A phenylalanine on one strand of the target, with other aromatic rings and several alanines nearby, marks the site examined here. The target is a C1q-like domain-containing protein from Paenibacillus harenae, possibly one domain of it, and the binder is a nanobody, numbered sequentially rather than by an antibody scheme. All structures are models, and every statement about binding is a prediction drawn from them.

Target sequence: MISKQALRKKMLTSGLGKKCGPIRHKAKRPVLCKRKGSAFSAVSNADQPISQFIQVQFNQEVFDLNNEYNPATSIFTARRSGIYVLFASINYLPATDVAGVVAIAIFANESILVDSEAIRLNGTIVSVTGIVQLRAGDRVGVFAAVSDGSGVIDPFNTRFEGSRVQ

Starting nanobody: QVQLQESGGGLVQAGGSLRLSCAASGNITRSFYVGWYRQAPGKEREFVAGILLEVITNYADSVKGRFTISRDNAKNTVYLQMNSLKPEDTAVYYCAVLYLGLDPDLGLKDYWGQGTQVTVSS

A model of the two together, with the target as the first chain:
Amino acid sequence: MISKQALRKKMLTSGLGKKCGPIRHKAKRPVLCKRKGSAFSAVSNADQPISQFIQVQFNQEVFDLNNEYNPATSIFTARRSGIYVLFASINYLPATDVAGVVAIAIFANESILVDSEAIRLNGTIVSVTGIVQLRAGDRVGVFAAVSDGSGVIDPFNTRFEGSRVQ
Amino acid sequence: QVQLQESGGGLVQAGGSLRLSCAASGNITRSFYVGWYRQAPGKEREFVAGILLEVITNYADSVKGRFTISRDNAKNTVYLQMNSLKPEDTAVYYCAVLYLGLDPDLGLKDYWGQGTQVTVSS
């Protein structure tokens, strides 16, 4: 059961990072923007209740090489177009031992990029990975959903990370 | 710019079955949510069935075991199979597709069909 009010409650804010681009200079050795790798890794540091769906929060940044990840919103914003490898996982602990389905999805903007599901028996770790094409400015986040009941997303093995490979 | 069109409604006797279809004119593959809602006269619109994140199906308690939601991505169509219909199921049924934007200015974008009447006689 999904309400429009519950969805609106999950709206996010984010800030954009700085641009990096070379500027040609007259008769001088070019000052090139240092080629920064694009990679980030973030984890959760607290339980997150879930009853239908949430945007998963990965509020503790482990590293962010190109200032593309905002831990306050748990949104990665690609600074450059390219091919990215993305990974997300959650550790779902249901409130009861009732079997069901838990799903995780990585979104870019308004669309699912990749998703995965697990049939839960008790607690379970669900992960998803994909190699995707992103455009500069694309905003990437993670959502989780459960089929019935409620539970928590535990911080253990709840991670969101990625890297530009081309 | 998604346009939704429901079909398959009509009059049916209690205990009967109907299959509702929702054809989309825009791409609903990879949407956050597709689902069915209904509104009986004088009542608020209520949730019936939905598919979340392409794989999680949820049902209202009043229809569990009787209704089945499905989708056919090749046909860009969502279905609601309704079995063992009761007079209480009489309502206008609406198809909805929701996109969840990560941009706070775009937020939630929802698209709705015009609805199809289902009438279950005793």

That phenylalanine is the target's F143. The binder's F32 in CDR1, L53 in CDR2, and L100 and L102 in CDR3 all lie against it. Each variant is compared with the reference, the best design so far, initially the starting nanobody.

The first variant combines T to S at position 57 with L to W at position 102, and predicted binding moves downward. In CDR2, T57 only grazes the target's S147, and serine has no steady partner. L102 rests on the target's F107, V140 and F143, with backbone hydrogen bonds to N109 and R139. Tryptophan keeps that packing and reaches I75 and G141, but both bonds disappear, as does the backbone pairing of binder R30 with target I112. The bulky ring may displace the loop, though its effect is not isolated.

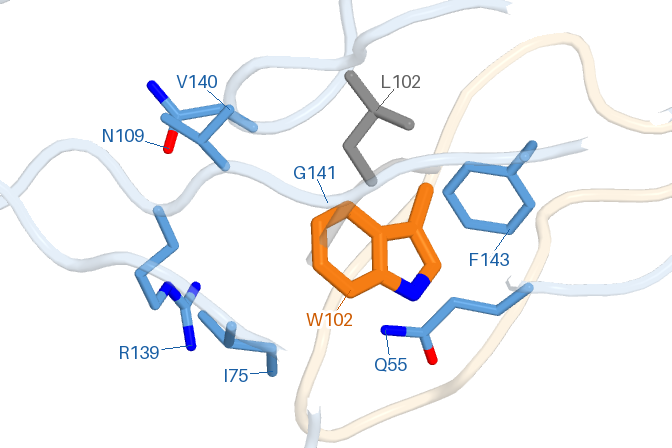
L to W at position 102 near the target's N109, R139 and F143, with the old side chain gray, the new one orange and target residues blue. Each close-up shows one of several predicted models, with close polar atoms joined by dashes; the description keeps to bonds found in a majority of the models.

With L to E at position 98 and Y to F at position 99, both in CDR3, predicted binding is essentially unaffected. L98 has no steady contact, and glutamate merely brushes the target's K4. Y99 lies against the target's E110, which phenylalanine scarcely reaches. These contacts seem peripheral, or their changes offset each other, and the reference stands.

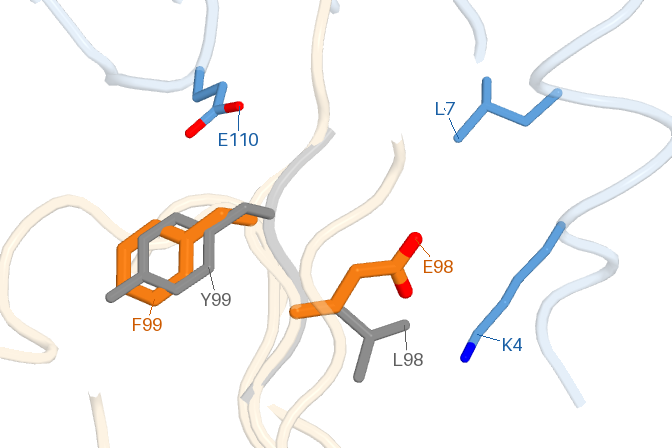
L to E at position 98 and Y to F at position 99, with the target's K4, L7 and E110.

Upon L to V at position 98 alone, the complex is predicted to form less readily. Neither side chain holds a steady contact with the target, so the contacts leave this loss unexplained.

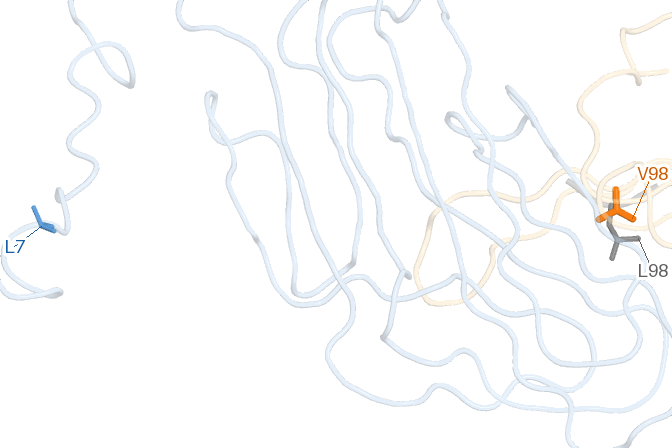
L to V at position 98, with the target's L7.

For F to V at position 32 together with L to D at position 53, predicted binding falls steeply, and no reliable arrangement of the complex emerges. In the reference, F32 meets the target's aromatic F53, F107 and F143, while L53 covers A103, A105, F107 and F143 through A145. Alanines leave room for a partner's hydrocarbon but offer nothing to a carboxylate. Either burying a charge or removing the ring could account for the result.

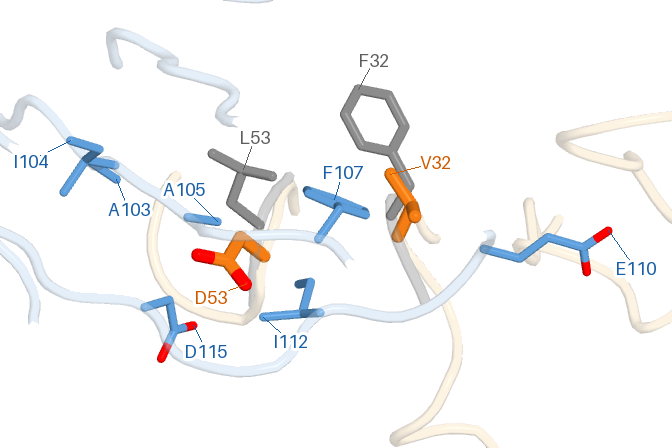
F to V at position 32 and L to D at position 53, overlaid on the earlier pose near the target's A103, A105 and F107.

Under L to F at position 102, modelled binding is far worse, with no dependable pose. Phenylalanine is hydrophobic too, but a flat ring may not fit where branched leucine lies across the target's F107, V140 and F143. Size alone is an incomplete explanation, since the variant with the larger tryptophan still docks.

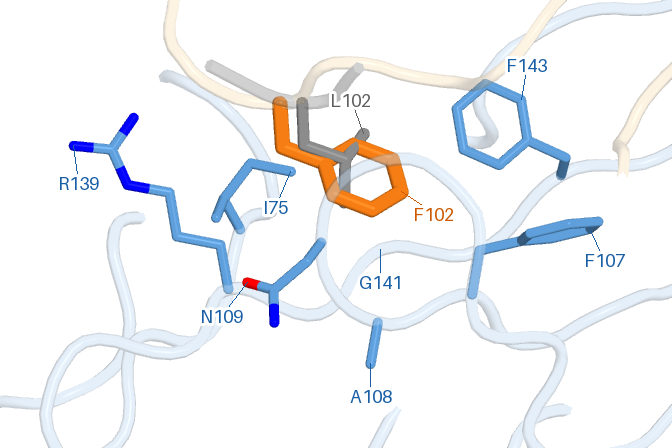
L to F at position 102, with the target's F107, N109, R139 and F143.

Upon L to I at position 53 and I to M at position 56, the complex is expected to form much less readily, and its geometry becomes uncertain. In the reference, I56 of CDR2 spans the target's V101 to A103 and A145 to S147, beside the patch under L53. Both substitutions preserve nonpolar character, which suggests that shape matters at one or both positions.

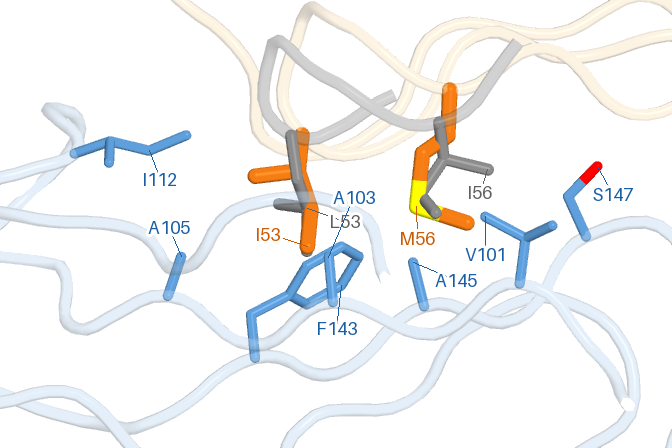
L to I at position 53 and I to M at position 56, with the target's V101, A103, F143 and A145.

Pairing F to Y at position 32 with L to T at position 53 sends predicted binding sharply downward, again without a trustworthy pose. Each substitution brings a hydroxyl to the nonpolar surface around the target's F107 and F143, where shedding water is probably costly. Their shares cannot be separated.

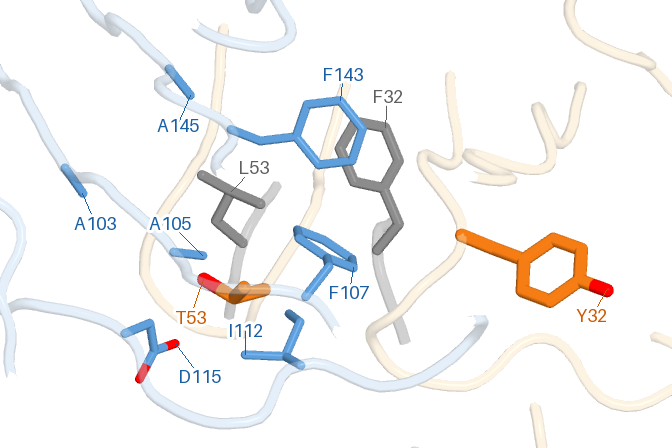
F to Y at position 32 and L to T at position 53, with the target's A105, F107 and F143.

Under F to I at position 32 alone, predicted binding is worse. Isoleucine still touches the target's F53 and F107 but loses F143. The binder shifts, and its R30 gains contact with target E110 while giving up the backbone bond to I112. The phenyl ring apparently bridges the aromatic cluster in a way this shorter side chain cannot.

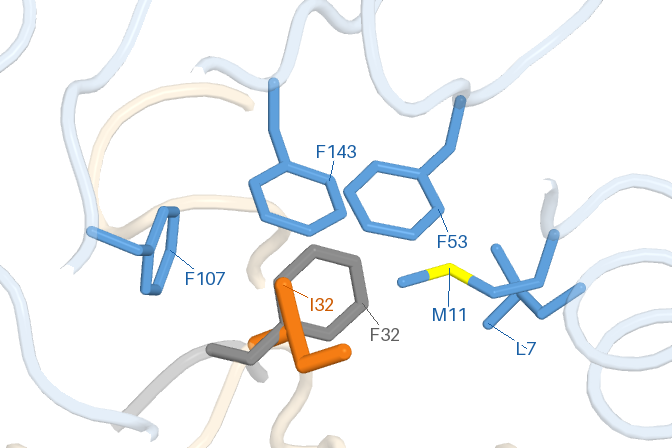
F to I at position 32, with the target's F53, F107 and F143.

Upon N to Y at position 58, in CDR2, the modelled complex forms more readily. Asparagine contacts only the target's S147. Tyrosine keeps that contact, adds I2, and hydrogen-bonds to the backbone of V146. A long side chain with a polar tip seems suited to this rim, where backbone groups are available. This variant becomes the reference.

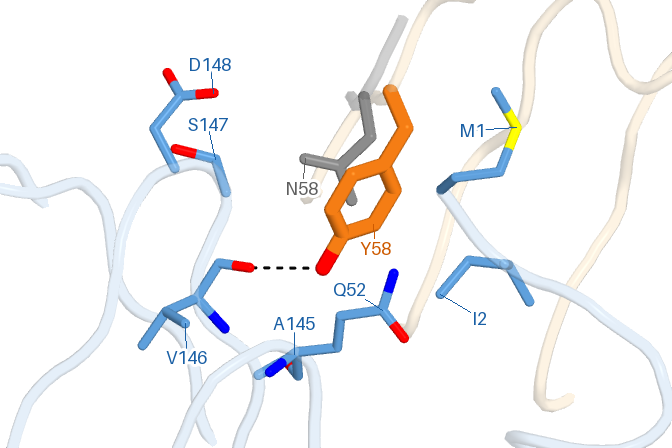
N to Y at position 58, with the target's I2, V146 and S147.

For E to R at position 54 with I to V at position 56, the predicted direction is upward. E54 places a negative charge near the target's D115, whereas arginine forms a salt bridge there and still leans on I112. Valine retains the target's A145 and S147 but releases V101 to A103. Elsewhere, binder D103 pairs with target R139 as L102 loses its bond to that residue. Turning repulsion into attraction is the likeliest explanation, though untested alone. Both substitutions join Y58 in the reference.

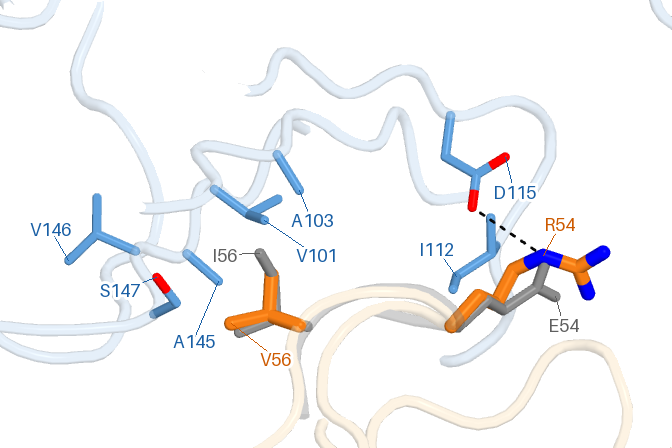
E to R at position 54 and I to V at position 56, with the target's D115, I112 and A145.

Under L to A at position 102, computed binding is far worse. In the current reference, leucine is surrounded by the target's I75, F107, N109, R139 to G141 and F143, while alanine just skims N109 and E110. Binder L100 moves from F143 to F107, and the salt bridge to R139 breaks. A methyl group seems too small to anchor the loop.

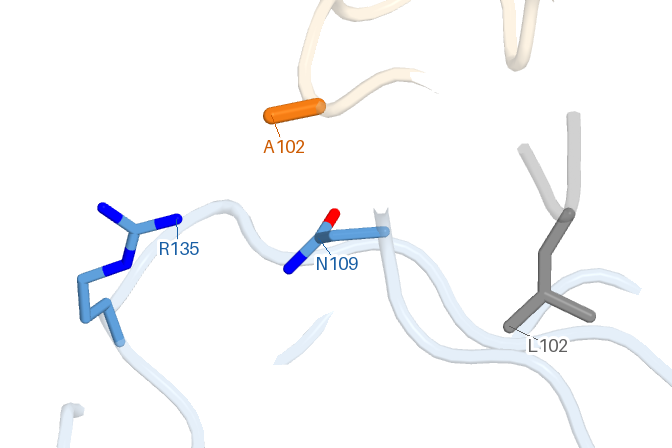
L to A at position 102, with the target's N109 and R135.

Upon L to E at position 102, the complex is predicted to form far less readily. Glutamate abandons leucine's packing and makes only glancing contact with the target's R139. The pose shifts, separating binder V56 from target A145 and binder D103 from target R139. A nearby positive charge apparently cannot compensate for the lost hydrophobic fit.

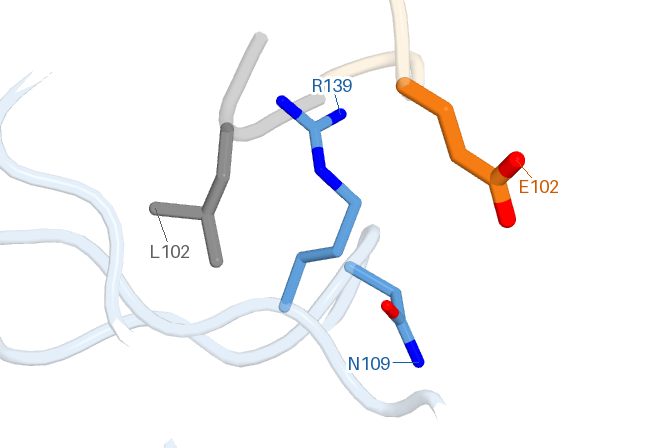
L to E at position 102, with the target's N109 and R139.

With F to N at position 32 and L to I at position 53, predicted binding drops steeply. Asparagine touches the target's F107 and I112 but leaves F53 and F143. Isoleucine keeps much of leucine's footprint and adds the target's F53, A103 and I104, yet loses F107, while binder L100 slips off F143. Broad contact at position 53 does not rescue the pair, perhaps because the aromatic cluster is poorly covered.

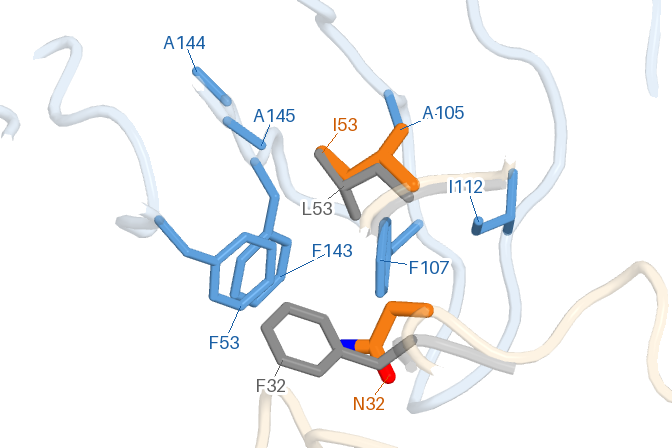
F to N at position 32 and L to I at position 53, with the target's F53, F107 and F143.

Under R to I at position 30 and L to M at position 98, predicted binding is better. In CDR1, isoleucine preserves arginine's packing on the target's S111 and its backbone bond to I112, so neither needs the charge. Methionine, like leucine, has no steady partner. Binder L102 regains its bond to target R139 as D103 loses the salt bridge. The contacts do not clearly explain the gain, and both substitutions pass into the reference.

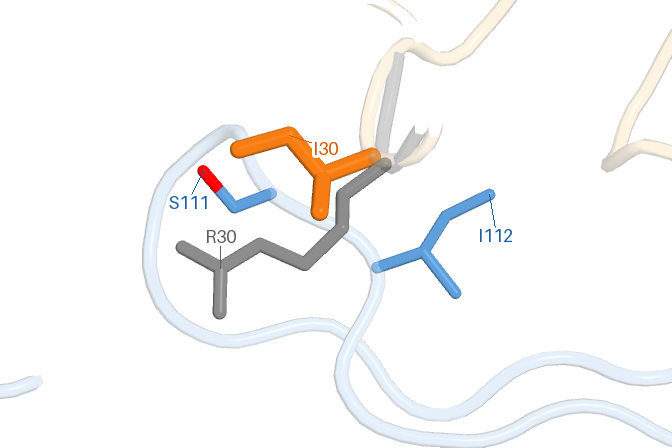
R to I at position 30, with the target's S111 and I112.

Upon F to Y at position 32 and Y to V at position 33, the complex is expected to form much less readily. Tyrosine at 32 keeps the target's F53 but loses F107 and F143, plausibly because its hydroxyl is ill suited to that cluster. Position 33 has no steady contact before or after, although it could influence the shape of CDR1.

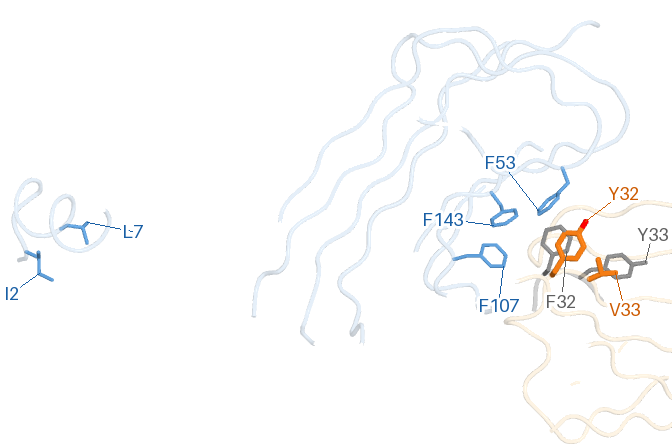
F to Y at position 32 and Y to V at position 33, with the target's F53, F107 and F143.

The best design therefore carries I30, R54, V56, Y58 and M98. Its predicted binding is far better than that of the starting nanobody, and its interface is modelled with confidence.

Final nanobody: QVQLQESGGGLVQAGGSLRLSCAASGNITISFYVGWYRQAPGKEREFVAGILLRVVTYYADSVKGRFTISRDNAKNTVYLQMNSLKPEDTAVYYCAVMYLGLDPDLGLKDYWGQGTQVTVSS

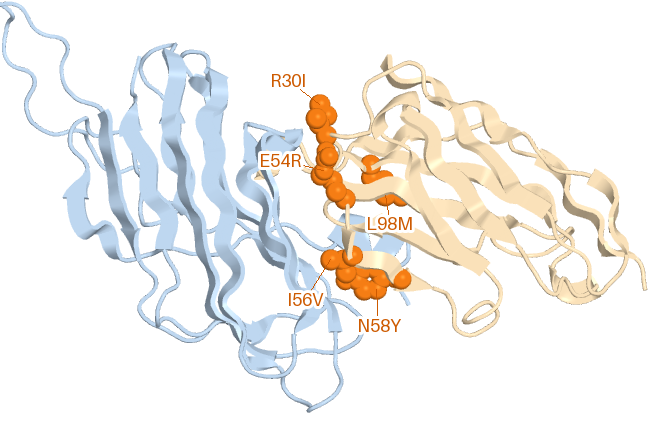
The whole final complex, with the target pale blue, the binder pale orange and side chains that differ from the start as orange spheres.

For this target, the predictions favor a closely fitted nonpolar core: binder F32 against the target's F53, F107 and F143, L53 over A105 and F143 to A145, and L102 across F107, V140 and F143, supported by L52 and L100. The evidence is most direct at positions 102 and 32, since position 53 never changes alone. Around that core, they favor a positive side chain at 54 facing the target's D115, a compact nonpolar one at 56, and tyrosine at 58 reaching the backbone of V146 and, in the final model, Q52. Backbone bonds from binder positions 30 and 102 to the target's I112, N109 and R139 appear worth preserving. The models argue against polar or charged groups in the core, smaller or aromatic replacements for L102, and valine at 98, and they give little reason to treat one hydrophobic side chain as interchangeable with another.